Reading an antibody interface with a DUF1486 family protein

The target is a DUF1486 family protein, or possibly one domain of it, and the binder is an antibody Fv.

Target sequence: MTDYAERVHEYYDAVDADRIDDLLDLFADDVVYDRPGQPPIEGKAELEAFYREGRPLEDGSHTVHDVLVDGSRAAVRGTFSGVQDGEDVEFGFADVHVFEDGRIAERYTYTDRDTV

Starting binder: VH: EVKLHQSGAELVNPGASVKISCKAPGYTSNIPLAEWVKQRPGHGLEWIGEIHANFGFTNYNEKFKDKATFTADTSSNTAYMQLSSLTSDDSAVYYCAKMQMKYWGQGTTVTVSS VL: DIELTQSPSSMYASLGERVTITCKASQDIYNKVNWFQQKPGKSPKTLIYHTDKLMDGVPSRFSGSGSGQDYSLIISSLEFEDMGIYYCLQSTRTPFTFGGGTKLELK

Predicted structure:
């Protein structure tokens, strides 16, 4: 049985360590990723381009405070610290990860800011 | 460069409490986000815990959850740590830090008289 | 709790030498390693964060490397001002934990 809380930690560990291949393996091919202030990312090709080239946040570190799992959904509350446009940023976030066949099929990010 | 300013040294009696402040001036929209660390000779550095005031969240190292209490005042951009029921083992230098300990305060020496 | 084993605990080195300090974690810490320097009676000063990112104002003779469980701080050419105690720390899992320190002294 897939431990979705463990999968959630794997996501944050991989993205923080810049292990993009490991990160991408966590997602379904037809993933939808929706973020504040941005159009949705659709499909693994767009997701790969985003993580390799288009991500506005650098040197990031996620601190996960809570993971709540109900069925194939995991909700996360956390804090992000990193660099954006050459300046230190910190903000709170919530993520919802929706799993299908052990992979993230949908991901929604909410922050205490207007955009990411 | 981020500057963290802590309150001054404290000399206190056993059994008393002390409250250490940590201020990060220059942030106009900040909610205090702070880490707290204890340093004693012979015991190394120990993470006491963290406060994320924007989310109303505190996370304590289990070793310190009955010793330390974190609060914050967002109007003054100040984080606080209160240490209670002081003993000689609490004599140490205490640091606040930010950005997962990327930036450090100057330290506050607490001395518990014997 | 994640243990960080720092080596050596102390060392002597000559001016101009290359110095390497290592930090071994009890499990993968996903590159979330900071290195800081502390001089007697002074507060910590972060040199490197997230394994290899140099803090502003830190001389380029300092560098960091590593992955997984094994990380290093490197001083390419030791200067007199580099004497002090060096620590690693991980911020991957709470409680955040520290190495035992490396005291660097002039030979």

The target site spans helical residues D13, D16 and A17, strand residues including S61, T63, H65, R77, T79, S81, D88 and E90, and loop residues R19, D59, G60 and D112. Numbering runs sequentially along each chain. All structures and binding effects here are computed, not measured. Each step is compared with the parent, the best design so far.

Q: Suppose light-chain D28G and K32T, both in CDR-L1, are present. Does the binder become a poorer one?

A: Yes, poorer by prediction, with no reliable pose. In the parent, D28 forms a salt bridge with target R19, while K32 forms one with target D16 and hydrogen-bonds to target S61 and H62. Removing both charges plausibly loosens this loop's hold. The parent stays.

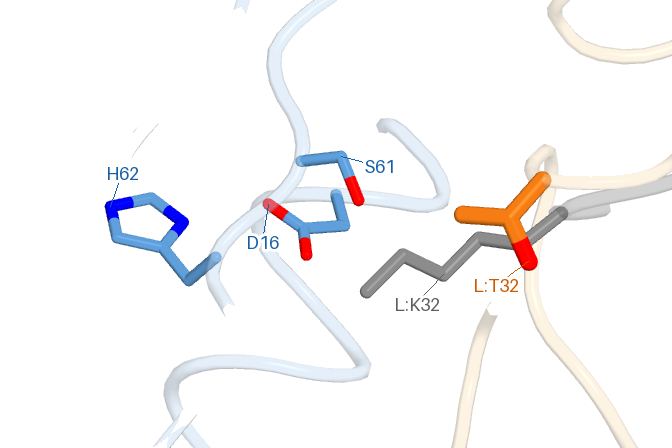
Light-chain K32T laid onto the parent's pose near D16, S61 and H62, with the old side chain gray, the new one orange and target residues blue. Throughout, dashed lines are the polar contacts of just the one model drawn; a bond that most other predictions lack is treated as absent in the text.

Q: True or false: the variant with heavy-chain L33F (CDR-H1) and H52Y (CDR-H2) binds less tightly than the parent.

A: False; predicted binding is roughly equal. Position 33 shifts its packing from target T79 to E90. The longer Y52 gives up histidine's hydrogen bond to target T79 but forms others with D112 and the G92 backbone. The trade seems even, and neither change is kept.

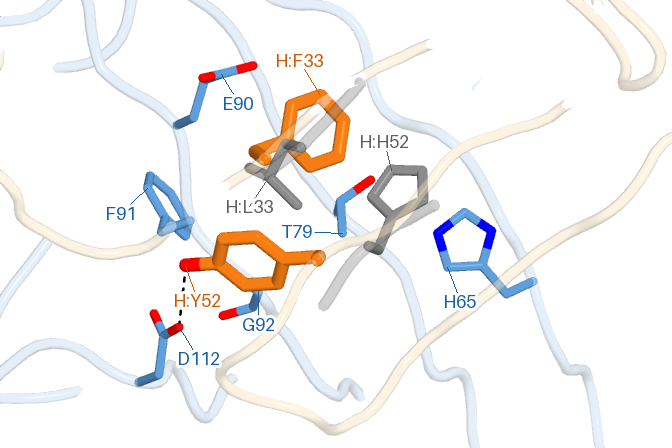
Heavy-chain L33F and H52Y near target T79, E90, G92 and D112.

Q: Which direction does binding move with heavy-chain Q100N (CDR-H3) and light-chain K53R (CDR-L2)?

A: Nowhere; the prediction stays flat. The shorter N100 keeps a hydrogen bond to target S61 but loses the one to T63. R53 adds a salt bridge with target D59, where lysine only packs. Gain and loss may cancel, and the parent stands.

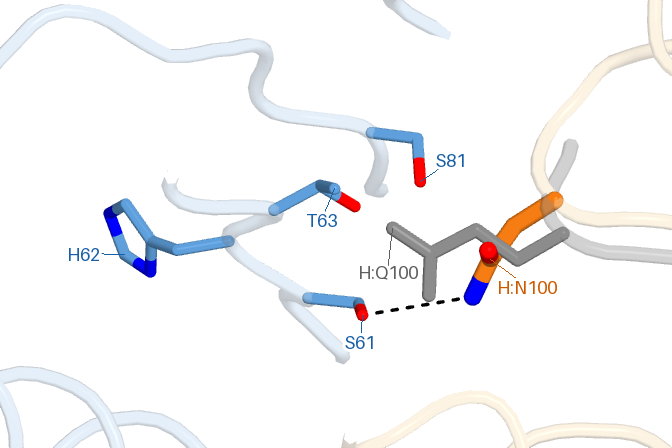
Heavy-chain Q100N near target S61 and T63.

Q: Will heavy-chain Q100S and light-chain Y30D (CDR-L1) let the binder engage the target more strongly?

A: No, far less strongly in the model, and no dependable pose emerges. Serine may be too short for glutamine's bonds to target S61 and T63. Aspartate replaces a ring lying against target D13 and R19, and could repel D13. Both are discarded.

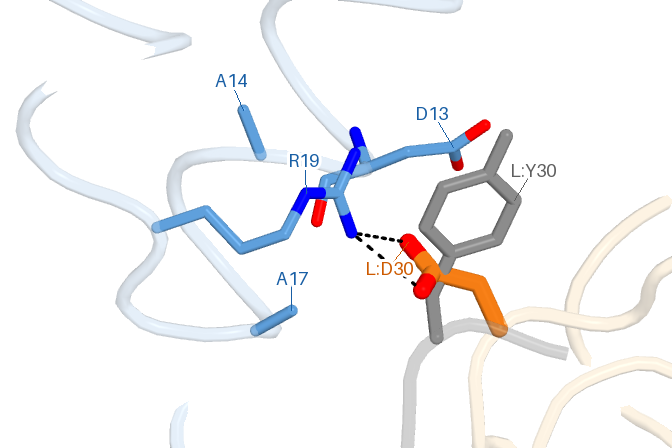
Light-chain Y30D near target D13, A17 and R19.

Q: In which direction would you predict heavy-chain I31L (CDR-H1) and light-chain S91T (CDR-L3) shift affinity?

A: Upward; predicted affinity rises. Neither original residue has a steady target contact. L31 now packs against target D88, V89 and E90, while T91 only grazes target S61. Nearby, heavy-chain L33 gains a backbone hydrogen bond to target E90. Leucine's shape may fit this strand better, though neither change is tested alone. This variant becomes the parent.

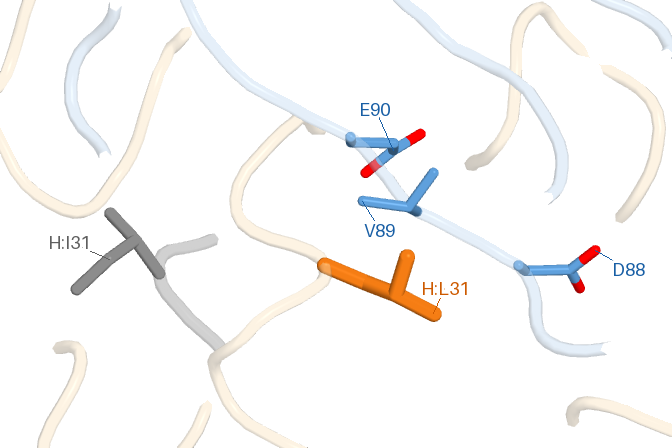
Heavy-chain I31L near target D88, V89 and E90, with the old binder laid onto the new pose.

Q: Suppose heavy-chain L31F and light-chain T91L are present. Is the binder poorer?

A: Yes, it is predicted to be poorer. F31 touches target D88 but no longer V89 or E90, and L91 loses threonine's faint contact with target S61. The larger side chains may fit less well, so the parent stays.

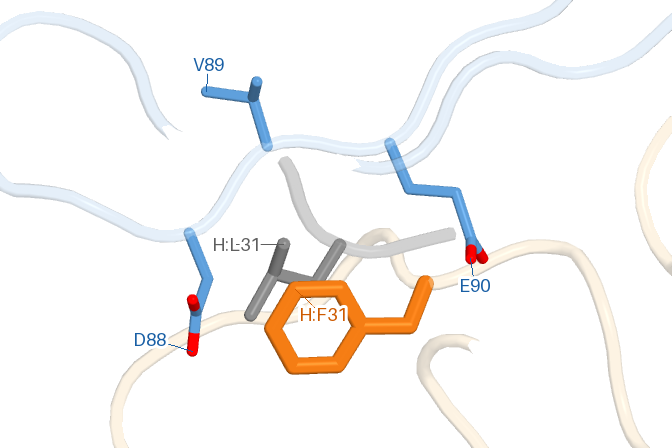
Heavy-chain L31F near target D88, V89 and E90.

Q: True or false: heavy-chain M99N (CDR-H3) with light-chain T94E (CDR-L3) binds less tightly than the parent.

A: True, it is expected to bind less tightly. M99 packs across target S81, G82, D88 and E90. Asparagine keeps the backbone bond to E90 and adds a hydrogen bond to S81, but loses that packing. E94 gains a hydrogen bond to target H65. The new polar contacts apparently cannot replace methionine's broad coverage, and the pair is dropped.

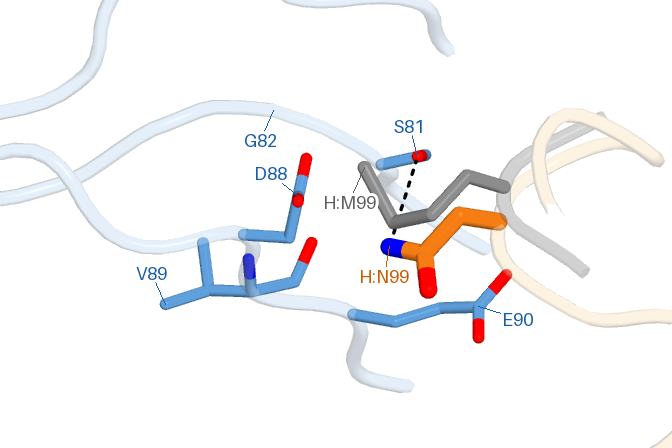
Heavy-chain M99N near target S81, G82, D88 and E90.

Q: Which direction does binding move with light-chain D28E and T92D (CDR-L3)?

A: Downward, in the prediction. E28 keeps its charge but loses the salt bridge with target R19, suggesting that length matters too. Position 92 goes from grazing target D13 to hydrogen-bonding with target H9 and, through its backbone, V64. These gains seem insufficient, and the parent remains.

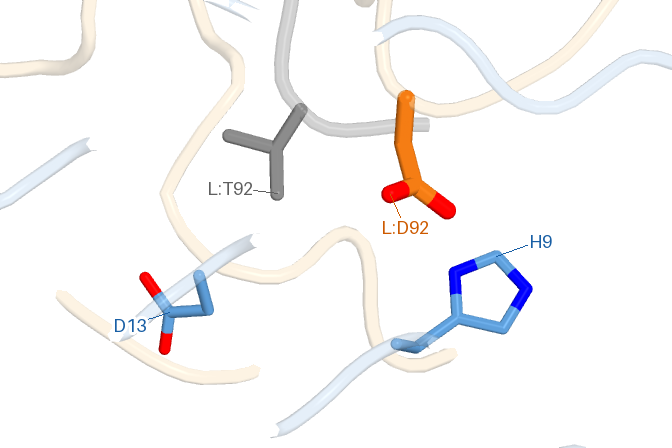
Light-chain T92D near target H9 and D13.

Q: Will light-chain N31H (CDR-L1) and R93I (CDR-L3) make the binder engage more strongly?

A: No, about as strongly, as modelled. I93 gives up arginine's salt bridge with target D13 and packs on V64 instead. H31 hydrogen-bonds to target D13, where asparagine only brushes R19, which may compensate. Neither is carried forward.

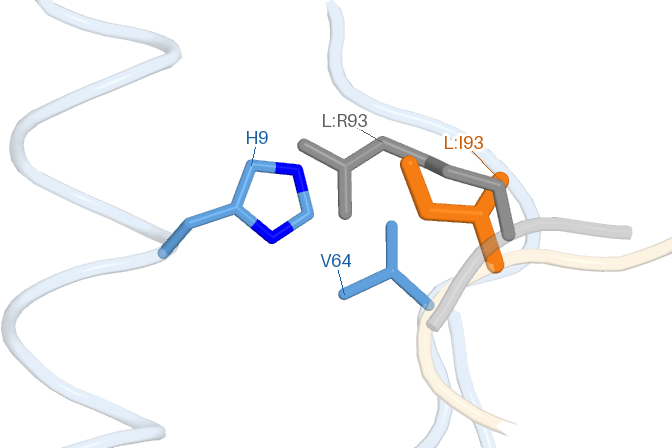
Light-chain R93I near target H9 and V64, with the old binder laid onto the new pose.

Q: Which way would you expect heavy-chain L33H and F57Q (CDR-H2) to shift affinity?

A: Downward; computed affinity drops. H33 still touches target E90, but loses leucine's backbone bond to it and the packing on T79. Q57 rests against target R77, which phenylalanine hardly reaches, but this apparently falls short. The parent stays.

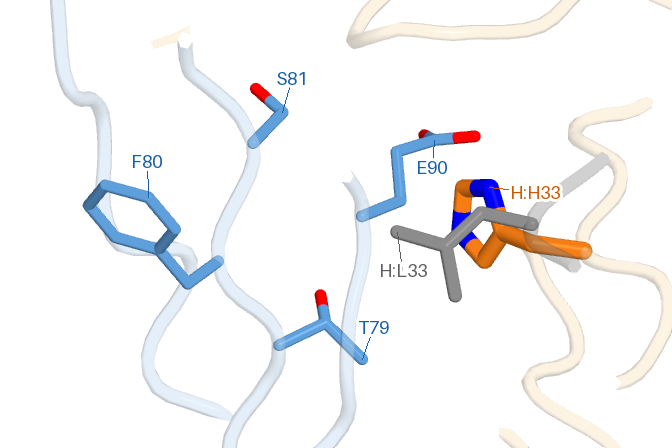
Heavy-chain L33H near target T79 and E90.

Q: Suppose heavy-chain L33I and F57A are present instead. Does the binder become poorer?

A: Yes, poorer in the model. I33 preserves packing on target T79 and E90 but not the backbone bond, perhaps because it branches close to the main chain. A57 only skims target R77, and heavy-chain N59 loses hydrogen bonds to target H65 and R77. Both changes are set aside.

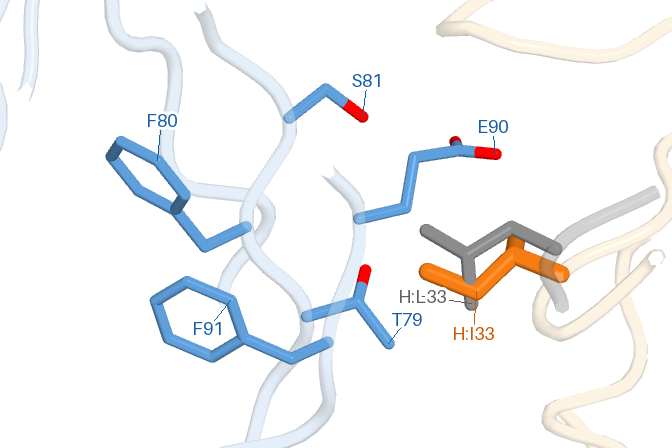
Heavy-chain L33I near target T79 and E90.

Q: True or false: heavy-chain L33V with E50N (CDR-H2) binds less tightly than the parent.

A: True, by prediction. Valine also keeps the packing without the backbone bond to target E90. N50 loses glutamate's hydrogen bonds to target H65 and T79, and heavy-chain L31 comes away from the target. Either change could be responsible, and the parent stands.

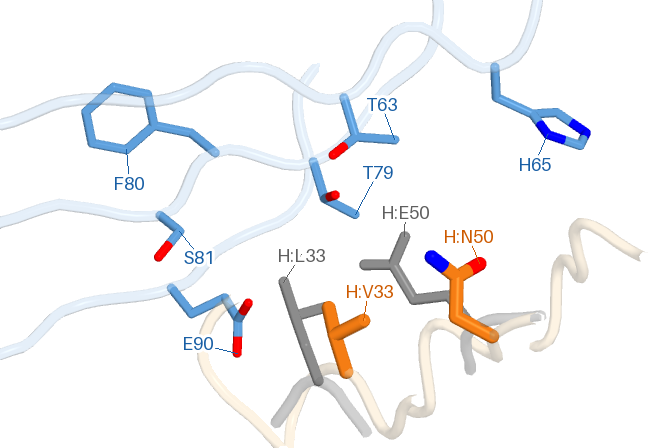
Heavy-chain L33V and E50N near target H65, T79 and E90.

Q: Which direction does binding move with heavy-chain Y27Q (CDR-H1) and light-chain H50M (CDR-L2)?

A: Downward, as computed. Position 27 has no steady target contact either way, and position 50 only grazes the region around target G60 with either side chain. These contacts explain little, though heavy-chain L33 loses its backbone bond to target E90, hinting at an indirect effect. Neither is kept.

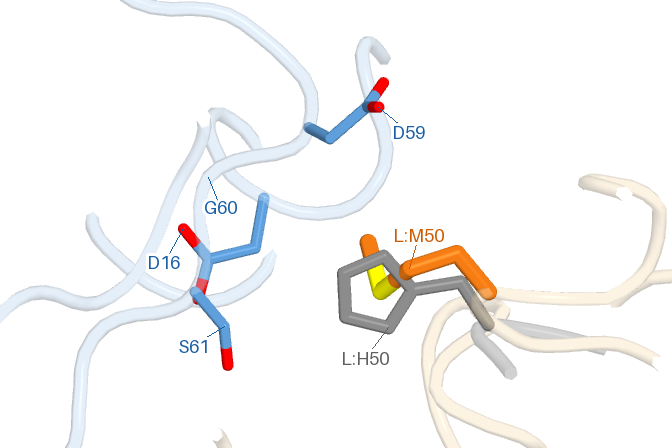
Light-chain H50M near target D16, D59, G60 and S61.

Q: Will heavy-chain F55R (CDR-H2) and light-chain Y30F strengthen engagement?

A: No, predicted binding is far weaker, with no trustworthy pose. F55 packs against target D112, so arginine might seem a natural partner, but it sacrifices the ring. Y30F removes just a hydroxyl beside target D13 and R19. The cause is unresolved, and the parent stays.

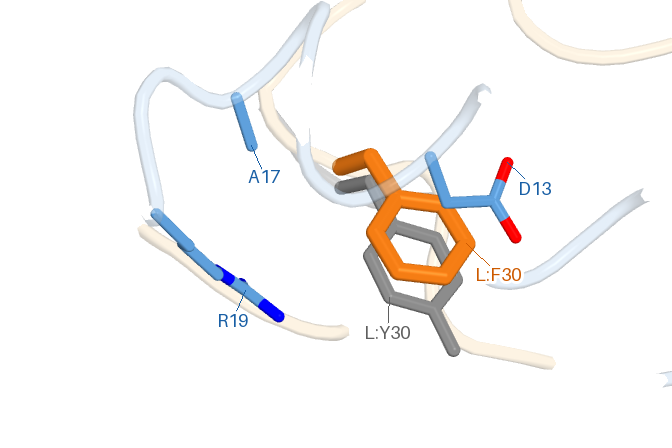
Light-chain Y30F laid onto the parent's pose near target D13, A17 and R19.

Q: Which way would you predict heavy-chain F55I and light-chain D28I shift affinity?

A: Sharply downward in the model, again without a reliable pose. I55 removes the ring beside target D112, and I28 cannot form a salt bridge with target R19. Either loss could matter, and both changes are dropped.

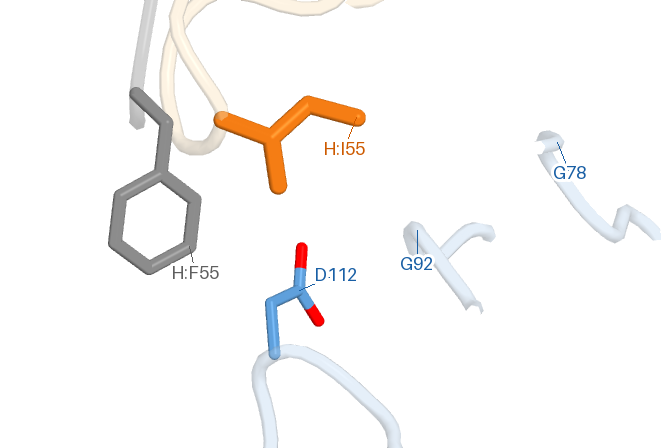
Heavy-chain F55I near target G78, G92 and D112.

Q: Suppose heavy-chain N54R and F57E, both in CDR-H2, are present. Does the binder become poorer?

A: No, it is predicted to be better. In the parent, N54 has no steady contact and F57 scarcely touches target R77. Now R54 forms a salt bridge with target D112, and E57 forms one with R77. Matched charges plausibly outweigh heavy-chain E50's lost hydrogen bonds to target H65 and T79, though the credit cannot be divided. Both are kept.

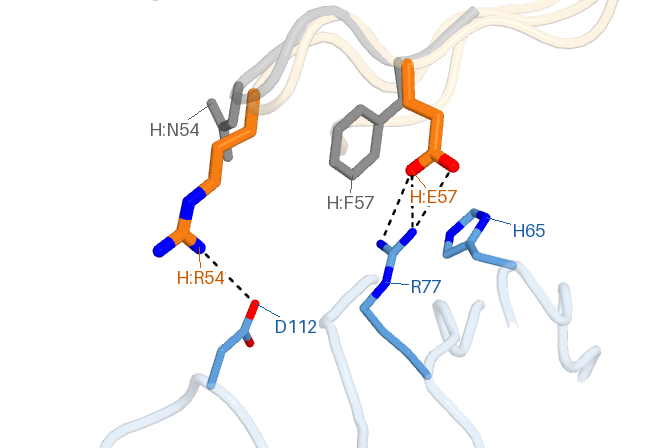
Heavy-chain N54R and F57E near target H65, R77 and D112, with the old binder laid onto the new pose.

The best design carries heavy-chain I31L, N54R and F57E with light-chain S91T. It is predicted to bind far better than the starting binder, with moderate confidence in its interface.

Final binder: VH: EVKLHQSGAELVNPGASVKISCKAPGYTSNLPLAEWVKQRPGHGLEWIGEIHARFGETNYNEKFKDKATFTADTSSNTAYMQLSSLTSDDSAVYYCAKMQMKYWGQGTTVTVSS VL: DIELTQSPSSMYASLGERVTITCKASQDIYNKVNWFQQKPGKSPKTLIYHTDKLMDGVPSRFSGSGSGQDYSLIISSLEFEDMGIYYCLQTTRTPFTFGGGTKLELK

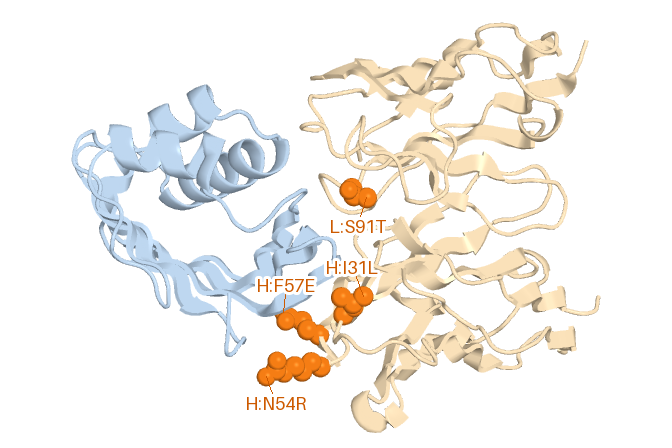
The final complex, target pale blue and binder pale orange, with side chains that differ from the start as orange spheres.

The predictions favor flexible, nonpolar side chains along the target strands bearing T79, S81, V89 and E90: heavy-chain L31, L33 and M99, with L33's backbone bonded to E90. Around them, they favor opposite charges at the right reach. Heavy-chain R54, E57 and K102 meet target D112, R77 and D88, while light-chain D28, K32 and R93 meet target R19, D16 and D13, although R93 appears replaceable.

Because the changes come in pairs, the cautions are inferences. The predictions argue against replacing light-chain D28 or Y30 or heavy-chain F55, against larger residues at heavy-chain 31 and light-chain 91 together, and against trading broad packing or an existing salt bridge merely to add hydrogen bonds.